# Substitutions in a nanobody designed against YhbY

An aspartate projects from a helix of the ribosome assembly RNA-binding protein YhbY, from Gammaproteobacteria, between a glycine-rich loop and a patch of alanines. This surface was the target of a 113-residue nanobody. All structures were computed, and every effect reported here reflects a model's assessment of the interface rather than a measurement.

Target sequence: MSLQARERRNLRRVGHHLDPVVTIGDGGVSDGVIAETNRALKDHELIKVRLPAVEREDRRALADALCAACRAELVQSIGRIVLIYRAAAEPDPNKSNVLRHQLAR

Starting nanobody: EVQLVESGGGVVQPGGSLRLSCVASRIISSISVYAWYRQTPGNQRDWLATIYSGGSTSYADSVKGRFTVSRDNAKNTVYLQMNSLRPEDTALYYCRDVVRLYWGQGTLVTVSS

Structure prediction before any mutation:
Amino acid sequence: MSLQARERRNLRRVGHHLDPVVTIGDGGVSDGVIAETNRALKDHELIKVRLPAVEREDRRALADALCAACRAELVQSIGRIVLIYRAAAEPDPNKSNVLRHQLAR
Amino acid sequence: EVQLVESGGGVVQPGGSLRLSCVASRIISSISVYAWYRQTPGNQRDWLATIYSGGSTSYADSVKGRFTVSRDNAKNTVYLQMNSLRPEDTALYYCRDVVRLYWGQGTLVTVSS
């Protein structure tokens, strides 16, 4: 299923109150950051990542690099925070931010 | 150890051209993104251009049309072709590994009036 405008709006809504669970430090998009991000995406599907304090042009490129490395979609970028999404093949209803939001409704 | 080595700087007359090179000691594992910056004394580094692993590029307005960034992945090298140089282009030019957040040592470009 492609990530259409309606789906992006819903993911932004779901992600609005999430806290970042991954932080990219002075080493950039390291193998460790990629592994941590992949683990968080597998568990939660929708996560916030905090980017380092770098120039805006570098911040955009870094976000794009992270998403490419993790095969994730960039849903939203506000300042140093990016909201990224990757559907899990078998999402865990106790961990998925998308499923928990749906079930709580 | 990851290092970036710039070269190609020198003295050139206004209107002239130079090509800067940046050789990376190794390629970052999955994605590589490089940028060029420049710096004059007492100022912050100014972004000039970015090139992505797929070859797409972006440029600062101040250099658009005069500067071209390119890459040769077989040689682990990024280039900055600078045409129509002006005295205000005089600066220390840095290569930046955007993914791993490394800076090169810089290469000096002087455009003499």
């Amino acid at each position: 299923m492609s990530l259409q405008a309606r789906e992006r709006r819903n993911l932004r809504r779901v992600g609005h109150h999430l806290d970042p669970v991954v932080t990219i430090g002075d080493g950039g998009v390291s193998d460790g950051v990629i592994a941590e991000t992949n683990r968080a995406l597998k568990d939660h599907e929708l996560i916030k990542v905090r980017l380092p304090a770098v120039e805006r042009e570098d911040r955009r490129a870094l976000a794009d690099a992270l998403c490419a490395a993790c095969r994730a979609e960039l849903v939203q970028s506000i300042g140093r925070i990016v909201l990224i999404y990757r559907a899990a093949a078998e999402p865990d209803p106790n961990k998925s931010n998308v499923l928990r939001h749906q079930l709580a409704r | 150890e990851v290092q970036l080595v710039e070269s190609g700087g020198g003295v050139v007359q206004p209107g002239g051209s130079l090509r800067l090179s940046c050789v990376a000691s190794r390629i970052i594992s999955s994605i590589s993104v490089y940028a060029w910056y420049r710096q004059t004394p007492g100022n912050q580094r100014d972004w000039l251009a970015t090139i992505y692993s797929g070859g797409s590029t972006s440029y600062a307005d101040s250099v658009k049309g005069r500067f071209t960034v390119s890459r040769d992945n077989a040689k682990n090298t990024v280039y900055l072709q600078m045409n129509s140089l002006r005295p205000e282009d005089t600066a220390l030019y840095y290569c930046r590994d955007v993914v791993r957040l490394y800076w090169g040592q810089g290469t000096l470009v002087t455009v003499s009036s």

Residues are numbered sequentially along each chain, without an antibody numbering scheme. Initially, the aspartate, target D58, formed a salt bridge with binder R96 and a hydrogen bond with binder Y37. In the binder's CDR3, V99 paired backbone to backbone with target V29, and L101 lay against target D26 and G28. Each variant was built on and compared with the baseline, the best design up to that point. All substitutions were in the binder.

## S to I at position 53 and V to I at position 99

Placed in the starting design, these substitutions shifted predicted binding very unfavorably. Binder S53, in CDR2, had made no stable contact, whereas V99 had both hydrogen-bonded to and rested on target V29. Both changes added hydrophobic bulk, but no reliable complex emerged to show which, if either, was hard to accommodate.

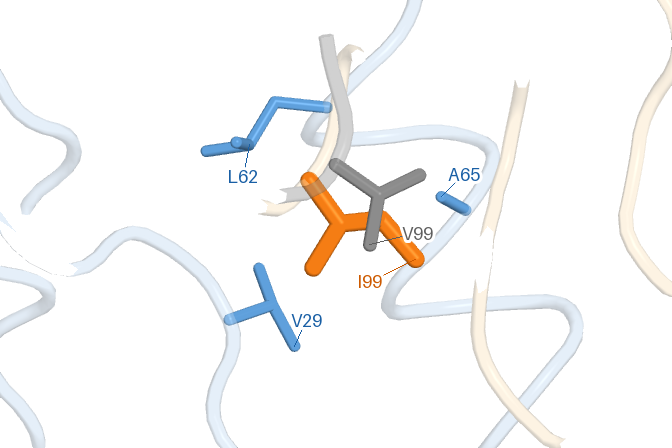
V to I at position 99 near target V29, L62 and A65, with the old side chain gray, the new one orange and target residues blue. Each close-up shows one of several predicted models, with close polar atoms joined by dashes; the text follows the consensus of the predictions, so the two can differ.

## V to A at position 33 and R to K at position 100

The predicted binding outlook for this pair was positive, and it became the baseline. Binder R100 had only brushed the target loop from D26 to S30, whereas K100 hydrogen-bonded to the backbone of target V29. In CDR1, A33 grazed target A61 as valine had. Binder Y52 also gained contact with target R60, and binder V99 with target A65, suggesting a closer fit.

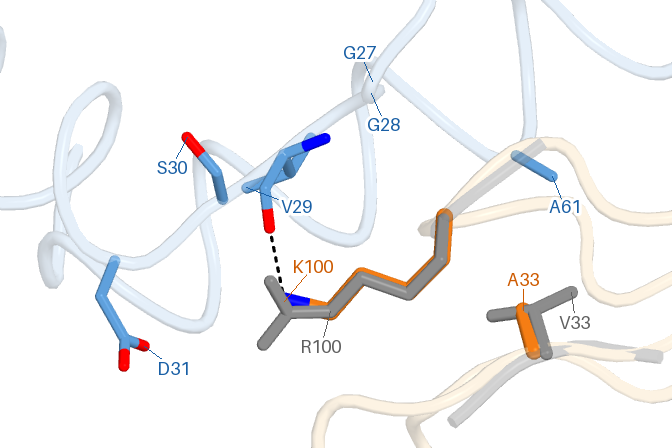
R to K at position 100 and V to A at position 33, with target G27 to D31 and A61.

## V to A at position 98 and V to I at position 99

According to the model, this variant might well bind far less tightly than the baseline. Binder V98 had rested on target D58 and A61, while alanine only skimmed target D58 and L62. Binder I99 kept its backbone bond and added target A61. This modest exchange of contacts did not explain so large a decline.

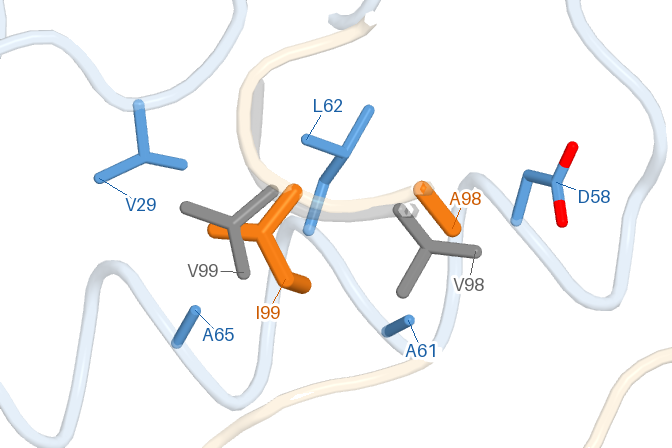
V to I at position 99 and V to A at position 98, with target V29, D58, A61, L62 and A65.

## Y to V at position 52 and V to R at position 98

Should the binder carry both changes, its affinity was expected to fall sharply. The model could not place it with confidence. Valine removed the ring that had covered target R60 and A61, while arginine put a long, charged chain where V98 had fitted against the target helix. Any attraction to target D58 apparently did not compensate.

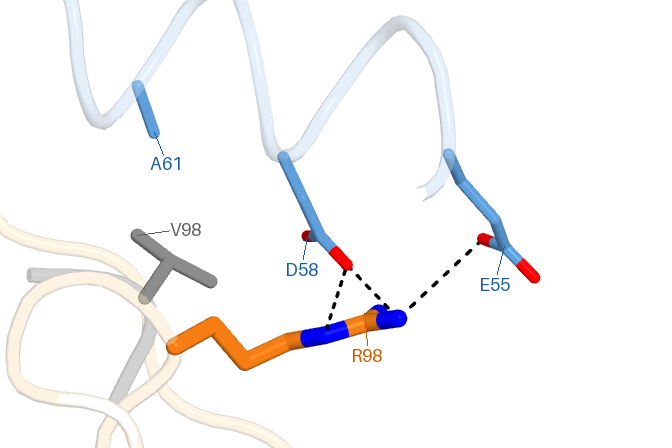
V to R at position 98, with target E55, D58 and A61.

## R to N at position 96 and K to M at position 100

The model indicated that this pair likely diminished binding greatly, and it gave no dependable pose. Neutral asparagine could not reproduce the salt bridge to target D58, and methionine lacked the amine with which lysine could donate a hydrogen bond to the target backbone. Either loss could have been responsible.

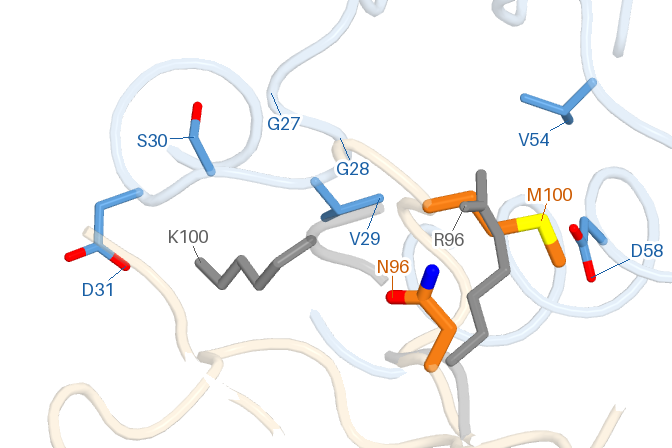
K to M at position 100 and R to N at position 96, overlaid on the baseline pose with target G27 to D31, V54 and D58.

## T to S at position 50, S to Y at position 53 and R to I at position 96

With these substitutions, computed affinity dropped steeply, and the binder's placement became uncertain. Binder T50 and S53 had only grazed target A61 and A65, respectively. The clearest chemical cost was at position 96, where isoleucine offered target D58 no countercharge, although the bulky tyrosine may also have contributed.

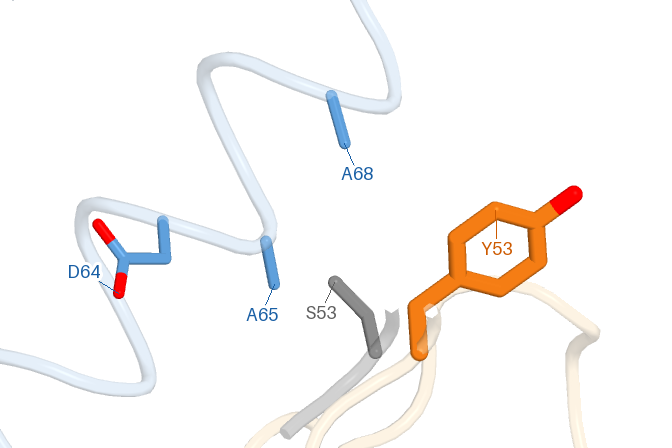
S to Y at position 53, overlaid on the baseline pose with target D64, A65 and A68.

## I to V at position 31 and A to V at position 33

These CDR1 changes shifted predicted binding unfavorably. Binder V31 retained contact with target A68 and A69 and added A65, while V33 only brushed the helix. However, binder Y52 lost target R60, and binder V99 lost target A65. Both contacts had arrived with A33, suggesting that the smaller residue let its neighbors settle closer.

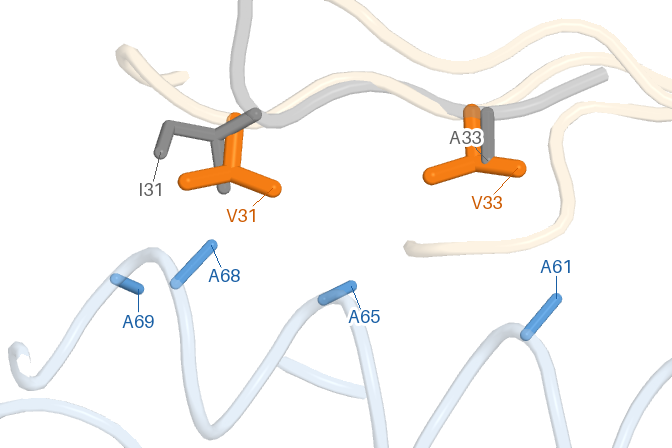
I to V at position 31 and A to V at position 33, with target A61, A65, A68 and A69.

## G to D at position 54 and V to A at position 98

The modelled outlook for binding was positive, and both substitutions entered the baseline. Binder D54 brought a negative charge near target R60, though with only marginal contact, and A98 kept target D58 while releasing A61. Elsewhere, binder S56 gained a hydrogen bond to target R60, and binder W47 and Y52 reached target E55 and E57, respectively. Although binder I31 lost target A69, the nanobody seemed better seated on the charged end of the helix.

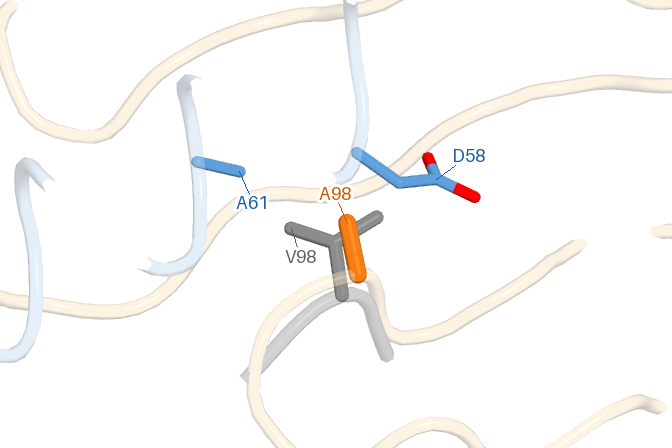
V to A at position 98, with target D58 and A61.

## S to K at position 58 and V to Q at position 99

This variant was predicted to bind much less tightly than the baseline. Binder K58 formed a new salt bridge with target E57, and Q99 added a hydrogen bond to the backbone of target V29. However, binder K100 lost its own bond to that backbone, and binder S56 lost its bond to target R60. The new polar contacts may have displaced existing ones, and glutamine probably suited the nonpolar surface at target V29 and A65 poorly.

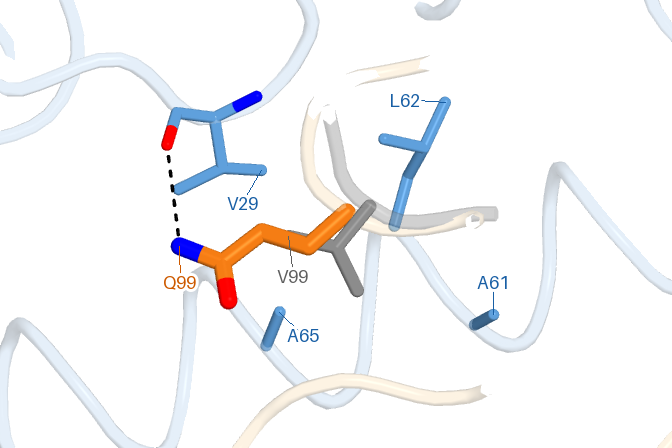
V to Q at position 99, with target V29, A61, L62 and A65.

## Y to F at position 34, D to S at position 54 and A to V at position 98

A binder carrying these changes was expected to lose affinity. Position 34 made no lasting contact with either side chain, S54 no longer reached target R60, and V98 regained target A61. The three contacts that binder W47, Y52 and S56 had gained alongside D54 and A98 disappeared, supporting that pair without separating its members.

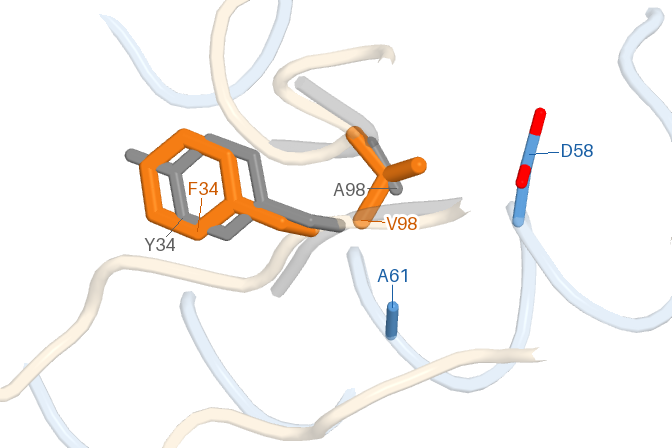
A to V at position 98 and Y to F at position 34, with target D58 and A61.

## S to A at position 30, Y to F at position 34 and K to R at position 100

In the model, these substitutions had essentially no effect on binding, and the baseline was retained. Binder positions 30 and 34 stayed clear of the target. Arginine made the same hydrogen bond to the backbone of target V29 as lysine, so either basic residue appeared adequate in this setting.

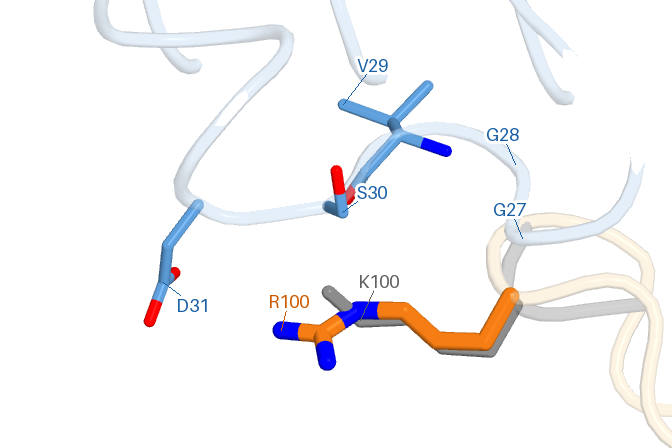
K to R at position 100, with target G27 to D31.

## T to P at position 50, Y to R at position 52 and R to L at position 96

With this combination, predicted affinity decreased greatly, and no credible complex was obtained. Leucine removed the charge partner of target D58, and arginine replaced the ring spanning target E57, R60 and A61. Proline, which lacks a backbone amide hydrogen, may also have disturbed the strand leading into CDR2.

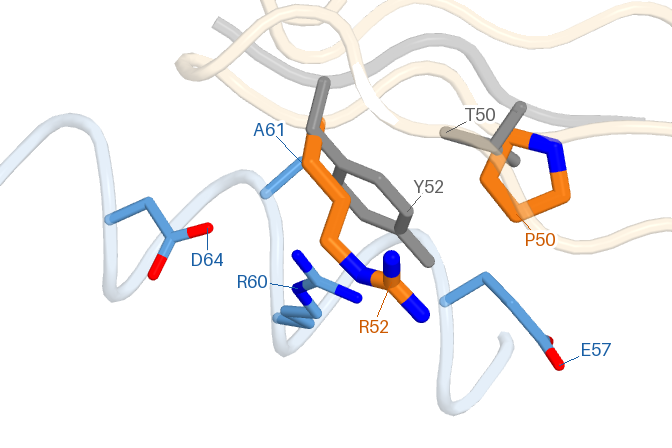
Y to R at position 52 and T to P at position 50, overlaid on the baseline pose with target E57, R60, A61 and D64.

## S to I at position 53, R to K at position 96 and V to I at position 99

This set shifted predicted binding favorably and became the baseline. Binder I53 settled on target A65, which binder I31 released, and K96 preserved the salt bridge to target D58. Binder I99 kept its backbone bond and added target A61 to V29 and A65, extending the nonpolar contact. The same two isoleucines had fared very poorly in the starting design, so their value apparently depended on K96, the intervening substitutions, or both.

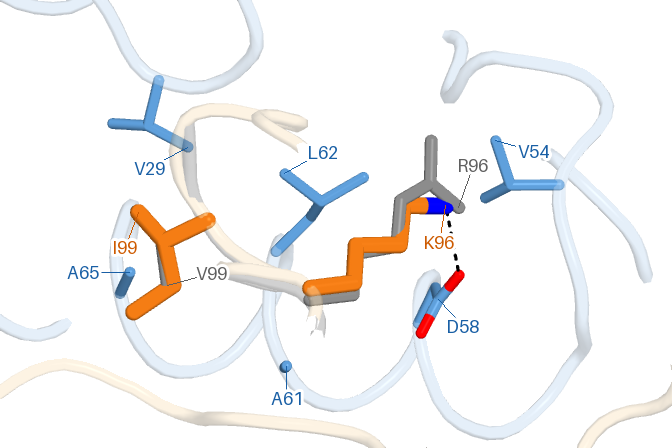
V to I at position 99 and R to K at position 96, with target V29, V54, D58, A61, L62 and A65.

## Y to L at position 52, D to Y at position 54 and S to N at position 56

The computed binding outlook for these CDR2 changes was strongly negative. Binder L52 retained target R60 and A61 but lost E57, N56 failed to keep the hydrogen bond to target R60, and Y54 only skimmed target D64 and A68. Binder A98 also lost target D58. Contacts gained by binder I31 and I53 farther along the helix apparently could not offset these losses.

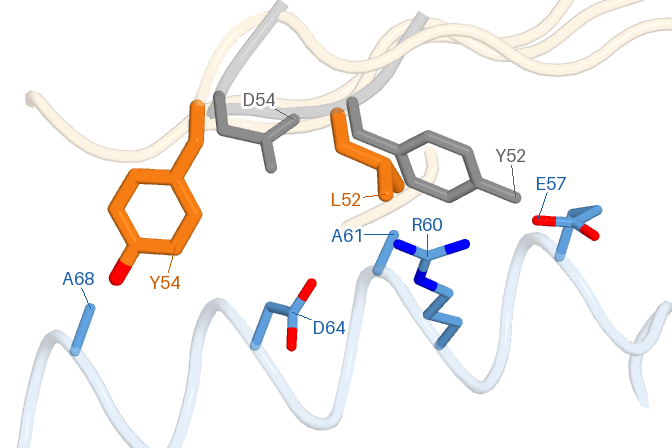
Y to L at position 52 and D to Y at position 54, with target E57, R60, A61, D64 and A68.

## Y to R at position 52, I to E at position 99 and L to G at position 101

This variant was modelled as binding far less tightly, with no well-defined pose. The changes removed the aromatic ring from the target helix, placed a carboxylate where isoleucine had met target V29, A61 and A65, and deleted the side chain lying on target D26 and G28. Each was a plausible liability.

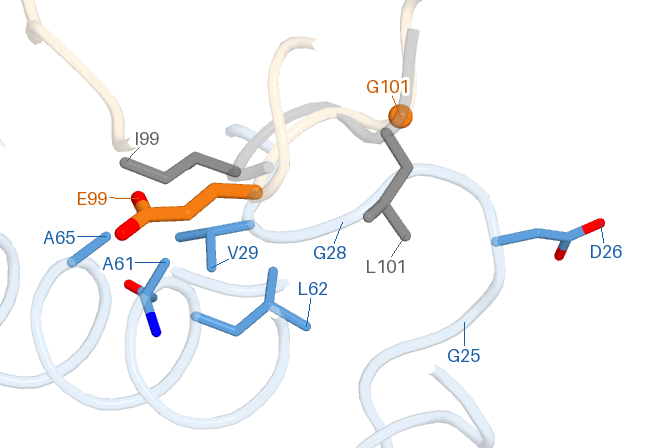
I to E at position 99 and L to G at position 101, overlaid on the baseline pose with target G25, D26, G28, V29, A61, L62 and A65.

## A to G at position 98 and I to A at position 99

With both side chains shortened, affinity was expected to fall. Binder A99 kept the backbone bond to target V29 but lost all of isoleucine's packing, and G98 merely brushed target D58. Binder Y37, Y52 and I53 each lost a contact, while CDR1 gained some. Backbone pairing seemed insufficient without side chains to fill the adjoining space.

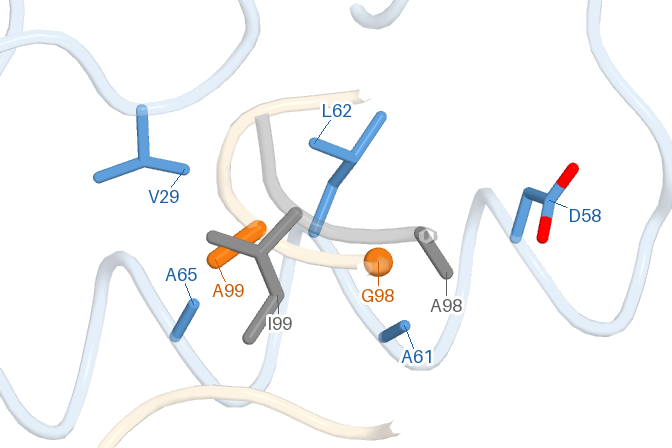
I to A at position 99 and A to G at position 98, with target V29, D58, A61, L62 and A65.

## K to R at position 96, I to L at position 99 and K to R at position 100

The model suggested that these conservative changes greatly diminished binding, and it found no convincing placement. Arginine had previously made the same contacts as lysine at both positions, with target D58 and V29. Suspicion therefore fell on leucine, which branches farther from the backbone than isoleucine, or on the combination, but no variant isolated the cause.

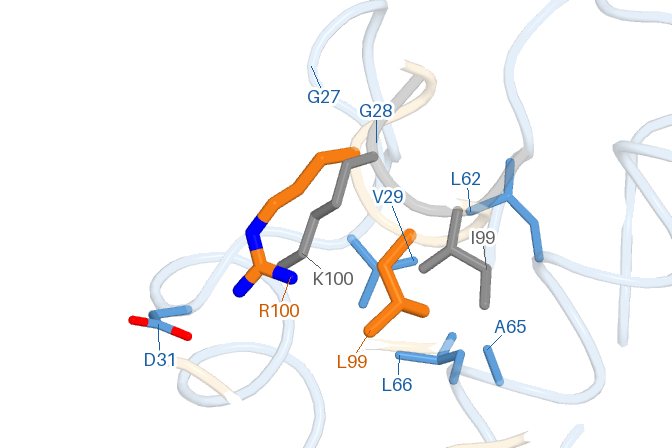
I to L at position 99 and K to R at position 100, with target G27, G28, V29, D31, L62, A65 and L66.

## S to W at position 56 and A to H at position 98

With these two rings introduced, predicted affinity decreased markedly, and the pose was unresolved. Tryptophan removed the serine hydroxyl from beside target R60, and histidine probably crowded the space that alanine had occupied against target D58.

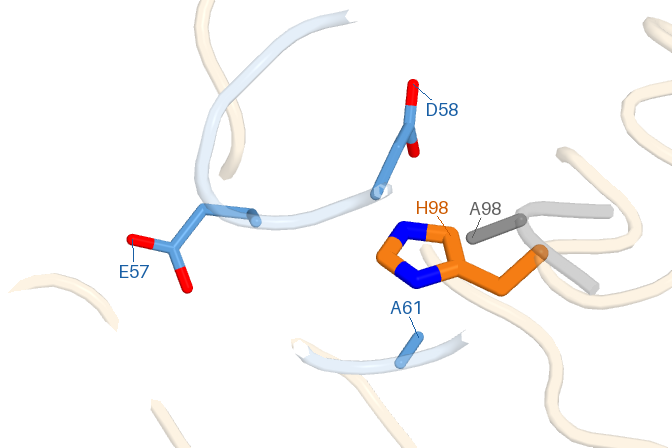
A to H at position 98, with target E57, D58 and A61.

## The resulting design and the target's preferences

The best design carried A33, I53, D54, K96, A98, I99 and K100. Its interface was modelled with confidence, and its predicted binding was far better than that of the starting nanobody.

Final sequence: EVQLVESGGGVVQPGGSLRLSCVASRIISSISAYAWYRQTPGNQRDWLATIYIDGSTSYADSVKGRFTVSRDNAKNTVYLQMNSLRPEDTALYYCKDAIKLYWGQGTLVTVSS

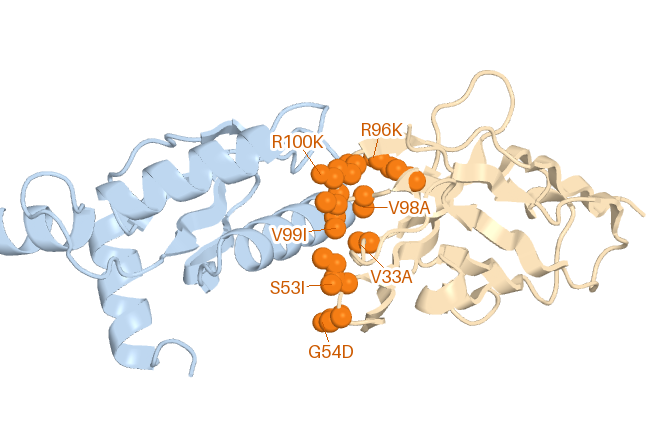
The final complex, with the target pale blue, the binder pale orange and side chains differing from the start shown as orange spheres.

Because substitutions were always tested in groups, preferences at single positions remained inferences. The predictions favored a positive charge at binder position 96 to meet target D58, with binder Y37 supplying a hydrogen bond and alanine fitting alongside at position 98. At the target loop, they favored backbone pairing with V29 through binder position 99, a basic donor at 100 and retention of L101. The nonpolar surface of target V29, A61 and A65 suited a β-branched hydrophobic residue at 99, with binder I53 also covering A65 and a small residue at 33. The charged end of the helix was best served by binder W47 against target E55 and E57, and by binder Y52, S56 and D54 around target R60.

The predictions disfavored variants with a neutral residue at binder position 96, a large one at 98, a polar or truncated one at 99, or a replacement for Y52. Even chemically suitable side chains appeared to help only in compatible combinations.